A nanobody has to find its grip on a folded protein with a few short loops, and this is the story of one trying to hold on to Metallo-beta-lactamase. Enzymes of this family typically use bound metal ions to open the ring of beta-lactam antibiotics. No binding was ever measured here: every structure and every effect below is a computed prediction.

The target chain, as modelled: MKIEKILEPSFGENMYILVDEETKKCAVVDPGGAEDKILNYIKNNGLTLEYILLTHGHGDHIGAVKSIREKTGAKVVAHTDEKELLNDNRKNLSCMMPHCGPQELDADIYVNDKEKLTLGNLKLSFIHTPGHTKGGMCIRVNDDMFTGDTLFAGSIGRTDFIGGSYKELEKSLKKLSKYENDVKIHPGHGPSSTLGIEKTSNPYMSR

The starting nanobody, 113 residues long: DVQLVESGGGLVQPGGSLRLSCAASESLYNLPLMAWYRQGPGEQRELVAVITLKGDTKYADSVKGRFTISRDNAKNMVYLLMSNLRPEDTAVYYCNRLFLIPWGQGTQVTVSS

In silico complex, binder last:
């Protein structure tokens, strides 16, 4: 398994390519922009893109979804509670994103908490973590977790956008605290960390 | 911890102008996406303007053509030039990174005759 991080330069948003090296199948996580970087990586490594995985539907995470789906036929995956945000460019704030026009889109596959998908030989697990958005989710594969804008190294996502709730985010963080300390987190912004580090030193996760 | 301090608010008559300032405690070269928000009495905080590191901007429809966001990365300053102010622009104005907490104290803008 390989995880490639690609920084979107306009938004400072982390995009990820999750590769099953055995089957050459891959997924992209939160393609906020720079679609040519993503498509070139896939082509240059002889990969087949199966999924576009969305931790949540804010404009800085979805800006390249339509173009990548059209060019690859990949299936868009989101949590069922994220549909309203994805469908409305004002709610997802894409109308406020420089360089991208308003984005309104739908997922091909809507998942719920604890559901799983297969990427080649990899098993993707979906964890509903509302609070930053109603349908925010984390995506676990082996000892790695894509946390989107739920949990950052040393911080958390804001809860004052439409559909946000600090009380829901608190519950979601408690849910994440039950996972193994060795789990490496890959957030939507900023550096990677581990759940063990965040449980002890994150002011919003440590008590 | 990034500290963001807003200033430049005040009382102004309708049609007037103000320039708000935001001083960052950290290099703006590390803060690629900066924004101004406002919160009126009893209202939710709304996003007003966004600026990228490269200087690209976007505005809410309610302020488009009247407000100008800018940044001076060398001075670690973000600005909001507000022109042709209206009573409905009365709010506490905050600057922040678009996706991060915490908030500063903000700066009060009051537009009244």
């Amino acid at each position: 398994m390989k995880i490639e991080k690609i920084l979107e330069p306009s938004f400072g948003e982390n995009m990820y390519i999750l590769v099953d090296e055995e089957t050459k199948k891959c997924a992209v996580v939160d393609p906020g922009g720079a679609e040519d970087k993503i498509l070139n990586y896939i082509k240059n490594n002889g990969l087949t893109l199966e999924y576009i995985l969305l931790t949540h539907g804010h404009g800085d995470h979805i800006g390249a979804v339509k173009s990548i789906r059209e060019k690859t036929g990949a299936k868009v995956v989101a949590h069922t509670d994220e549909k309203e945000l994805l469908n409305d460019n004002r709610k997802n704030l894409s109308c406020m994103m420089p360089h991208c026009g308003p984005q309104e889109l739908d997922a091909d596959i809507y998942v719920n908490d604890k559901e799983k998908l297969t990427l080649g030989n990899l098993k993707l697990s979906f964890i509903h973590t509302p609070g930053h958005t109603k349908g925010g989710m984390c995506i676990r594969v082996n000892d790695d977790m894509f946390t989107g804008d739920t949990l950052f190294a040393g911080s958390i996502g804001r809860t004052d956008f439409i559909g946000g709730s600090y009380k829901e985010l608190e519950k979601s963080l408690k849910k994440l605290s039950k996972y193994e300390n060795d789990v490496k987190i890959h957030p939507g912004h900023g550096p990677s960390s581990t759940l063990g580090i965040e449980k002890t030193s994150n002011p919003y996760m440590s008590r | 911890d990034v500290q963001l301090v807003e200033s430049g608010g005040g009382l102004v008559q309708p049609g007037g102008s103000l320039r708000l300032s935001c001083a960052a405690s950290e290099s703006l070269y590390n803060l690629p996406l900066m924004a101004w928000y406002r919160q009126g009495p009893g209202e939710q905080r709304e996003l007003v303007a966004v600026i990228t590191l490269k200087g690209d901007t976007k505005y809410a429809d309610s302020v488009k053509g009247r407000f100008t966001i800018s940044r001076d990365n060398a001075k670690n300053m973000v600005y909001l030039l507000m022109s042709n102010l209206r009573p409905e622009d009365t709010a506490v104005y905050y600057c922040n990174r678009l996706f991060l907490i915490p908030w500063g104290q903000g700066t009060q803008v009051t537009v009244s005759s």

Residues are numbered sequentially along each chain, not by an antibody scheme. The starting design had no reliable predicted placement on the target, so there was no trustworthy contact map to begin from. Each mutant is compared with the parent sequence, meaning the best design up to that point.

## T52K + L98P + F99N

This mutant changed T52 in CDR2 and L98 and F99 in CDR3. It seems that the trio, when placed in the parent sequence, was unfavorable to predicted binding. Neither version gave a dependable pose, so no contacts can explain the drop. One possible reason is that F99N gave up a large aromatic side chain for a small polar one, but the three mutations were not separated. The parent stayed as it was.

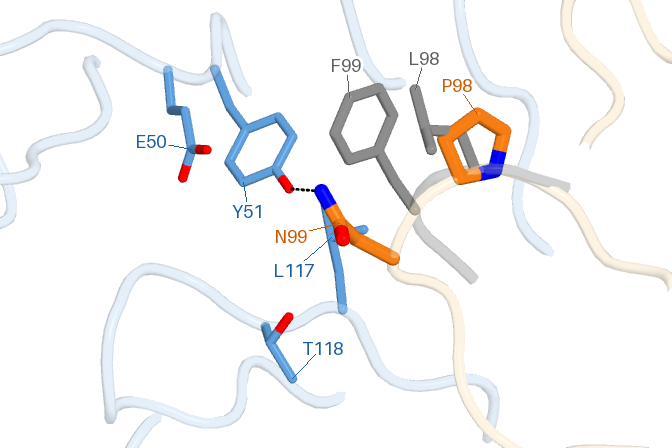
Close-up of L98P and F99N, with the old binder laid onto the new pose: old side chains gray, new ones orange, and target residues E50, Y51, L117 and T118 blue. Only one of the repeated predictions is pictured each time, with dashes for its possible hydrogen bonds; some don't hold up in repeat predictions, and the text doesn't count them.

## L98M

Here L98 in CDR3 became methionine. Predicted binding to the target was examined for this mutant, and the result was parity with the parent sequence. Leucine and methionine are both hydrophobic and similar in size, which may be why little changed. With no trustworthy pose before or after, the contacts could not say more. L98 was kept.

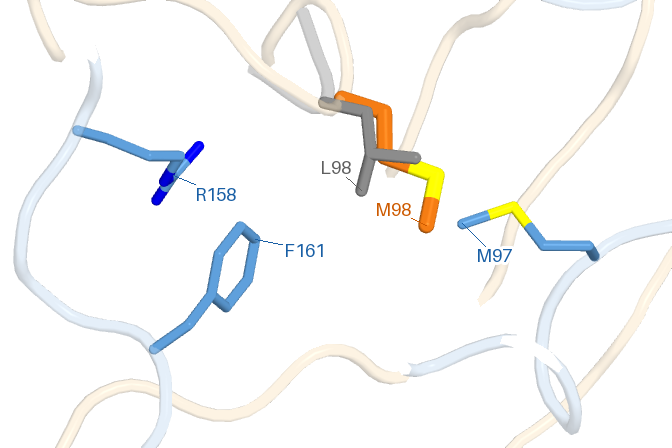
Close-up of L98M, with target residues M97, R158 and F161.

## P32I + Y59Q + F99W

These mutations fell in CDR1, CDR2 and CDR3 respectively. When they were introduced into the parent sequence, predicted binding to the target was improved, and a usable pose appeared. In it, W99 sat among the target's H58, D60, L93, M97, F161 and H189, and hydrogen-bonded to D60. I32 rested against the target's G12, while Q59 only grazed M96. Tryptophan offers both a broad aromatic surface and a polar N–H, which probably suited this mixed pocket. W99 made by far the most contacts, but the gain belongs to the trio. All three mutations were carried forward.

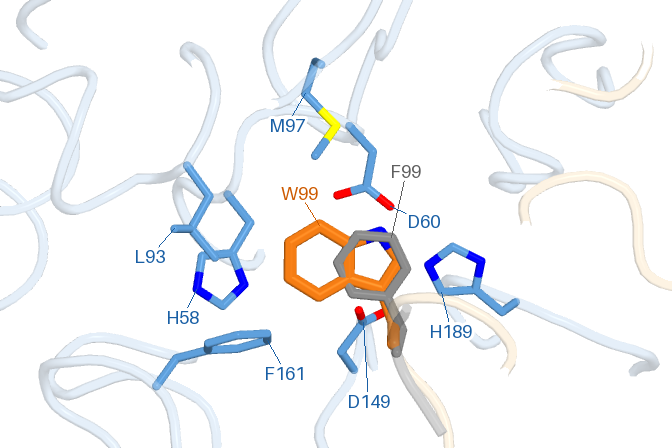
Close-up of F99W, with target residues H58, D60, L93, M97, D149, F161 and H189.

## L100M

L100, next to the new tryptophan in CDR3, was changed to methionine. As far as predicted binding to the target goes, the mutation was neutral. Leucine had lain against the target's F152, and methionine did the same. One flexible hydrophobic side chain seems to have stood in for another. L100 was kept.

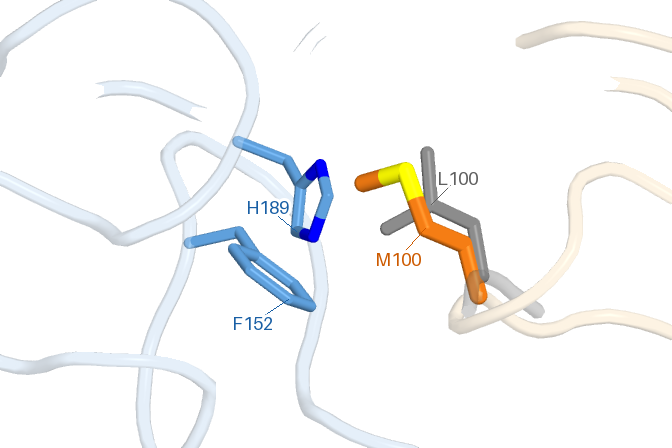
Close-up of L100M, with target residues F152 and H189.

## T57S

It seems that T57S, a CDR2 mutation placed in the parent sequence, was inconsequential for predicted binding. Threonine made only marginal contact with the target's P98, and so did serine. The swap removed one methyl group from a side chain that was doing little, which fits the flat result. T57 was kept.

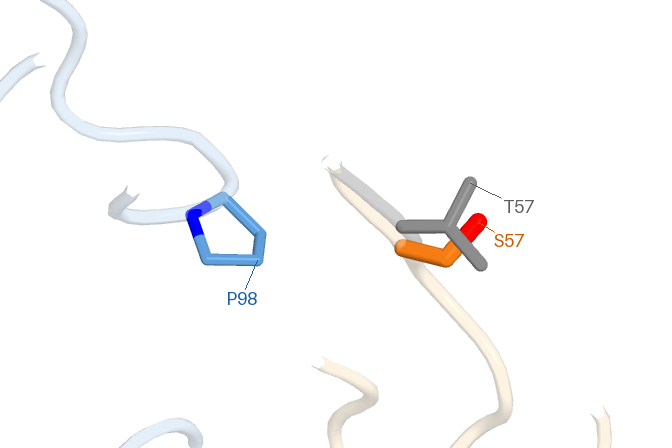
Close-up of T57S, with target residue P98.

## I101F

This mutant put phenylalanine at I101 in CDR3. Its predicted binding was compared with that of the parent sequence, and the result was parity. Isoleucine had touched the target's I156, R158 and Y204; phenylalanine kept the first two and lost Y204. Elsewhere, the binder's W103 gained a hydrogen bond to D160. The loss and the gain may have offset each other. I101 was kept.

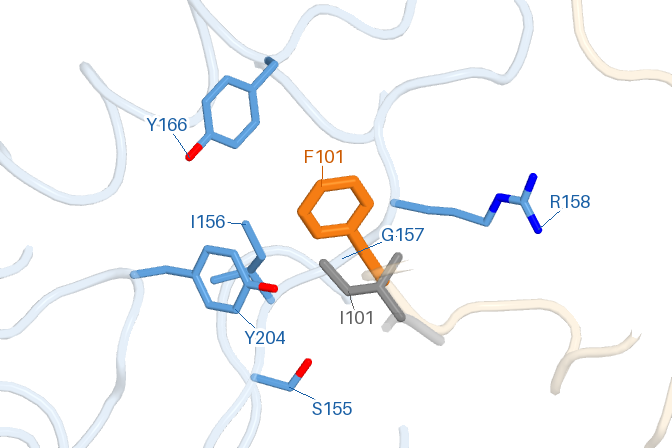
Close-up of I101F, with target residues S155, I156, G157, R158, Y166 and Y204.

## L33R

L33, in CDR1, was changed to arginine. When the mutation was introduced into the parent sequence, predicted binding to the target was severely weakened. Leucine had been nestled against the target's F11; with arginine, the model no longer settled on a credible placement. A long, charged side chain was probably a poor substitute for a greasy one facing an aromatic ring. L33 was restored.

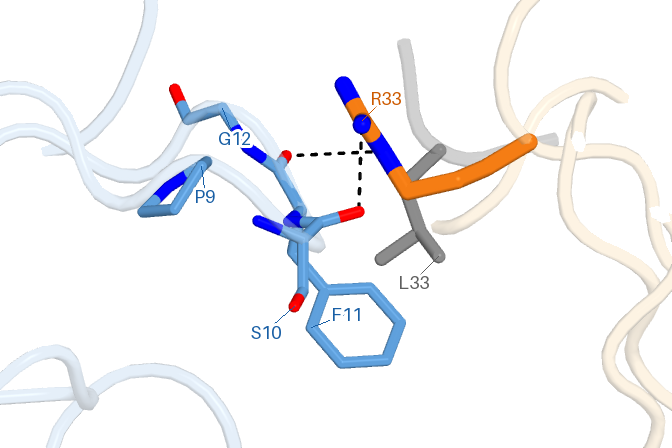
Close-up of L33R, with target residues P9, S10, F11 and G12.

## L33F

The same CDR1 position was then given phenylalanine. As far as predicted binding to the target goes, L33F was beneficial. F33 kept the contact with the target's F11 and added M97 and P98. The backbone of W99 also gained a hydrogen bond with the backbone of R158. The larger aromatic side chain likely covered more of this hydrophobic patch. L33F was carried forward.

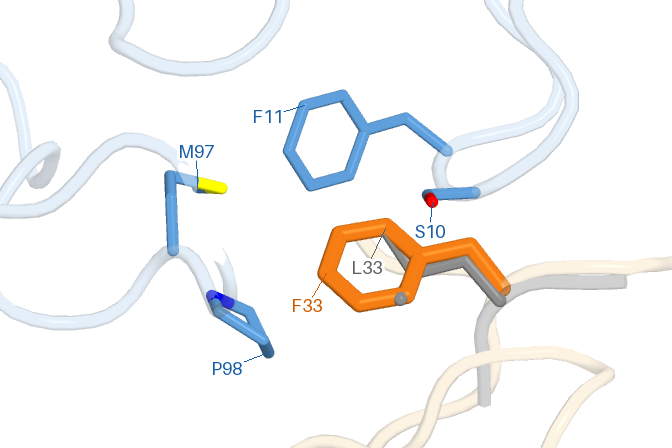
Close-up of L33F, with target residues S10, F11, M97 and P98.

## P102E

It seems that P102E, near the end of CDR3, was favorable to predicted binding when placed in the parent sequence. Proline had made only slight contact with the target's Y204. Glutamate lay against Y204 and formed hydrogen bonds to both Y204 and S155. A polar, charged side chain can bond with hydroxyl-bearing neighbors in a way proline's cannot, which probably accounts for the gain. P102E was carried forward.

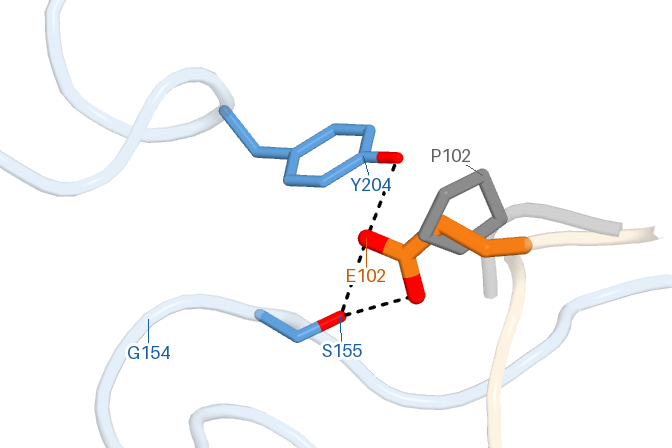
Close-up of P102E, with target residues G154, S155 and Y204.

## L98M + L100M + I101G

Three CDR3 residues changed together here. Predicted binding to the target was examined for this mutant, and the result was a gain over the parent sequence. Before, L98 had touched the target's M97 and F161, L100 had touched F152, and I101 had reached I156, R158, Y166 and Y204. Afterwards, the backbones of M98, M100 and G101 all hydrogen-bonded to R158, as did that of R97, and M100 lay against both F152 and H189. Removing the side chain at 101 may have let the loop settle closer to R158, trading greasy contacts for backbone bonds. The gain belongs to the set, since no mutant isolated its parts in this parent. All three were carried forward.

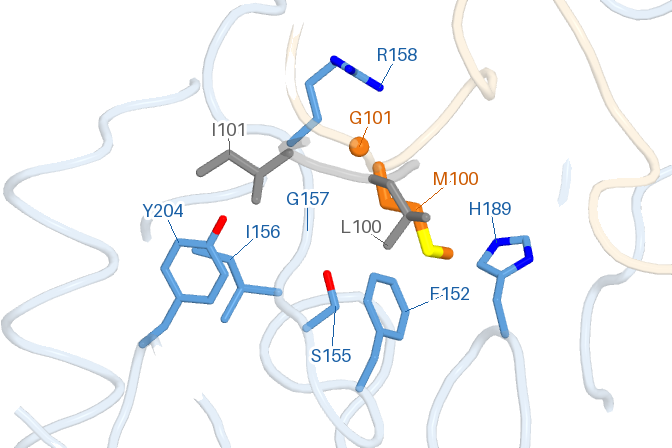
Close-up of L100M and I101G, with target residues F152, S155, I156, G157, R158, H189 and Y204.

## K58M + M100V + E102F

This mutant changed K58 in CDR2 and M100 and E102 in CDR3. When the three were introduced into the parent sequence, predicted binding to the target was badly weakened. M58 held the same neighbors as K58, the target's M96 and P98. V100 lost F152 and H189, and F102 swapped the hydrogen bond to Y204 for simple contact. The binder's R45 also lost its salt bridge with D160. Valine's shorter reach may have contributed, but the blame cannot be divided. None of the three was kept.

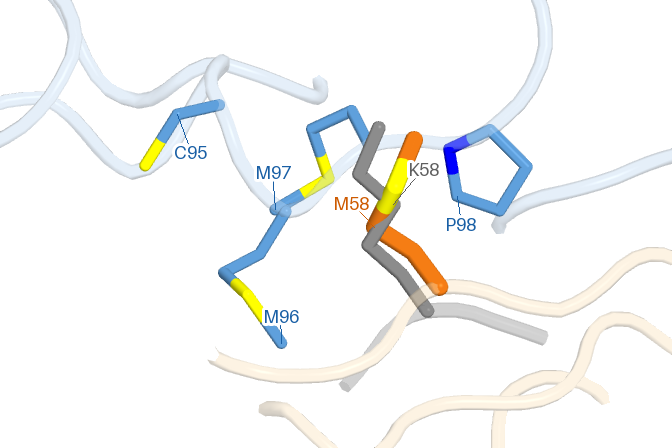
Close-up of K58M, with target residues C95, M96, M97 and P98.

## K54G

K54, in CDR2, was changed to glycine. As far as predicted binding to the target goes, the mutation was neutral. Lysine had no lasting contact with the target, and neither did glycine, so there was little to lose. The framework residue W103 did come to rest against D160, without a visible benefit. K54 was kept.

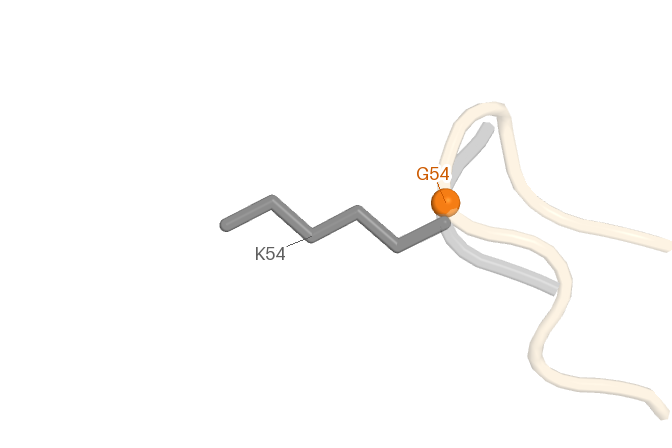
Close-up of K54G, with no target residue close enough to be drawn.

## I32N + D56S + T57I

It seems that this trio, one CDR1 and two CDR2 mutations placed in the parent sequence, was unfavorable to predicted binding. N32 only skimmed the target's F11 and G12, where I32 had sat firmly on G12. S56 kept P98 and gained H99, including a hydrogen bond, while I57 touched P98 as lightly as T57 had. Replacing a hydrophobic side chain with a polar one at 32 may have hurt, but the mutations were not tested apart. The parent was unchanged.

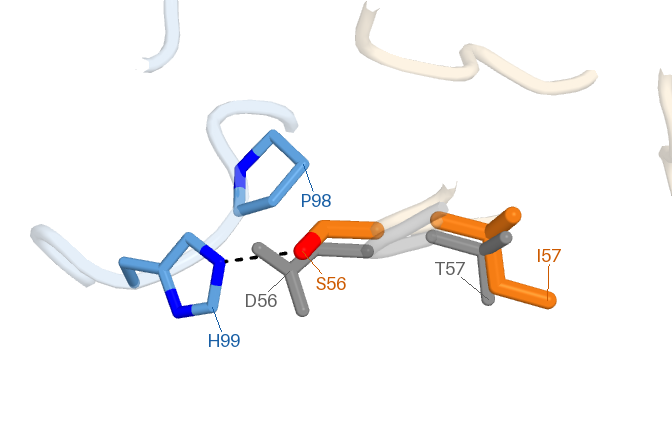
Close-up of D56S and T57I, with target residues P98 and H99.

## I32K + L53V + K58E

One CDR1 and two CDR2 positions changed in this mutant. Its predicted binding was compared with that of the parent sequence, and the result was a large loss. K32 made only faint contact with G12, and E58 kept the target's M96 but lost P98. V53 gained a backbone hydrogen bond with S10, while T52 lost its contact with that same residue. Placing a charge at 32, where a greasy side chain had been, is one plausible cause among several. The parent was unchanged.

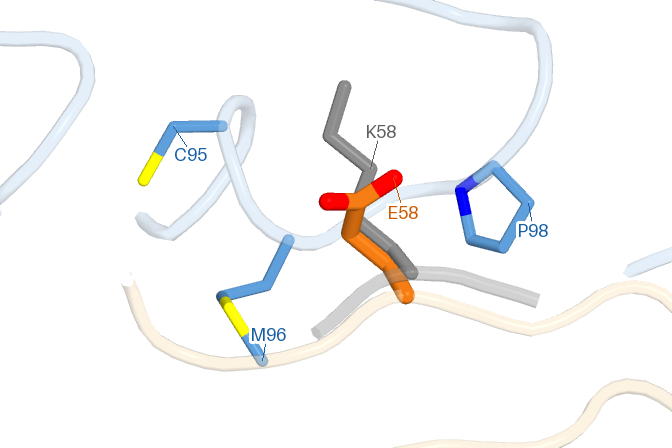
Close-up of K58E, with target residues C95, M96 and P98.

## T52N + G101S + E102W

This mutant changed T52 in CDR2 and G101 and E102 in CDR3. When the three were introduced into the parent sequence, predicted binding to the target was greatly weakened. N52 kept S10 but lost P98. S101 touched R158 but no longer bonded to it through its backbone, and W102 had no lasting contact where E102 had hydrogen-bonded to Y204. The backbone bonds from R97 and W99 to R158 vanished too. Bulky tryptophan could not replace glutamate's charged group, a likely part of the loss. The parent was unchanged.

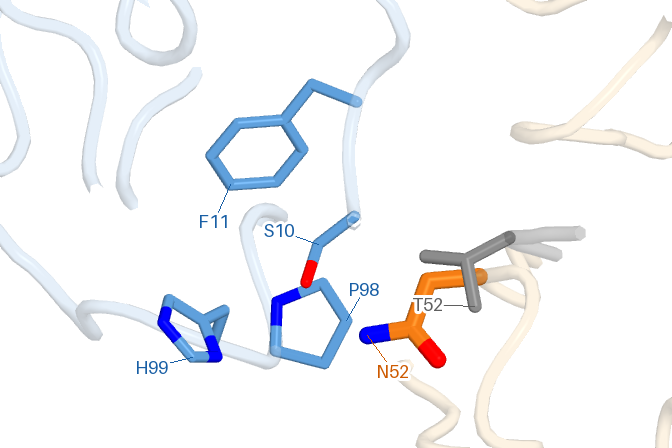
Close-up of T52N, with target residues S10, F11, P98 and H99.

## N96Y + R97Y + M100H

All three mutations sat in CDR3. As far as predicted binding to the target goes, the combination was strongly detrimental. Y96 gained contact with R158, but Y97 lost its backbone bond to that residue and only brushed H189. H100 kept F152 while losing H189 and its own backbone bond to R158. Salt bridges from the binder's R45 to D160 and D61 to R90 also disappeared. Two added aromatic rings may have crowded the loop, though the contacts cannot prove it. The parent was unchanged.

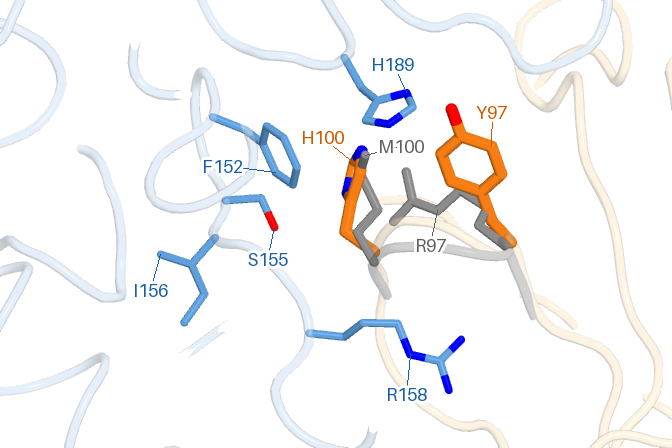
Close-up of R97Y and M100H, with target residues F152, S155, I156, R158 and H189.

## The design that came out ahead

The best design overall was the parent formed by L98M + L100M + I101G, which also carried P32I, Y59Q, F99W, L33F and P102E. It was predicted to be far better than the start, with a confident interface.

Its full sequence: DVQLVESGGGLVQPGGSLRLSCAASESLYNLIFMAWYRQGPGEQRELVAVITLKGDTKQADSVKGRFTISRDNAKNMVYLLMSNLRPEDTAVYYCNRMWMGEWGQGTQVTVSS

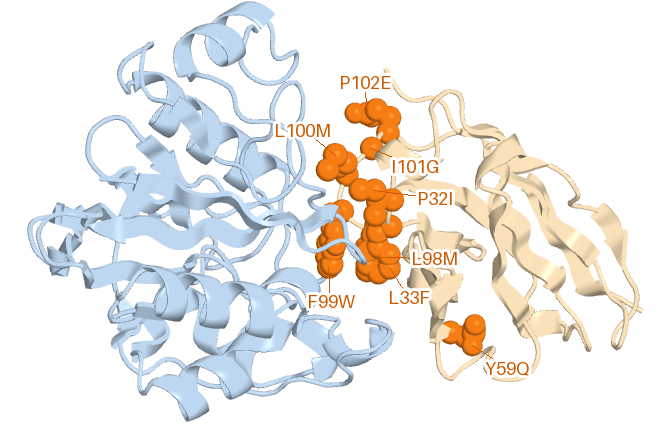
The whole final complex, with the target pale blue, the binder pale orange, and side chains that differ from the start shown as orange spheres.

## What this target wants from a binder

The predictions favor a large aromatic side chain at 33, against the target's F11, M97 and P98. This is the best-supported lesson, because phenylalanine and arginine were each tried there alone. They also favor glutamate at 102, where it can hydrogen-bond near Y204; phenylalanine and tryptophan there appeared only in losing combinations.

Tryptophan at 99 looks like the anchor, filling the pocket around H58, D60 and F161, though it arrived with two other mutations. Position 32 seems to prefer a hydrophobic side chain, since asparagine and lysine both came with losses, again in company. At 100, leucine and methionine were interchangeable when tested alone in an earlier parent, while valine and histidine featured only in weaker mutants.

CDR3 also needs to keep its backbone close to R158. Glycine at 101 went with that arrangement and serine with its partial loss, but neither was isolated. Around the edge, R45 and D61 supply charges that pair with D160 and R90, and T52 and K58 are best left alone until tested singly. Positions 54 and 57 tolerated small changes, so they offer little leverage. Above all, the predictions advise against putting a charge on the greasy CDR1 face, or changing several CDR3 contacts at once.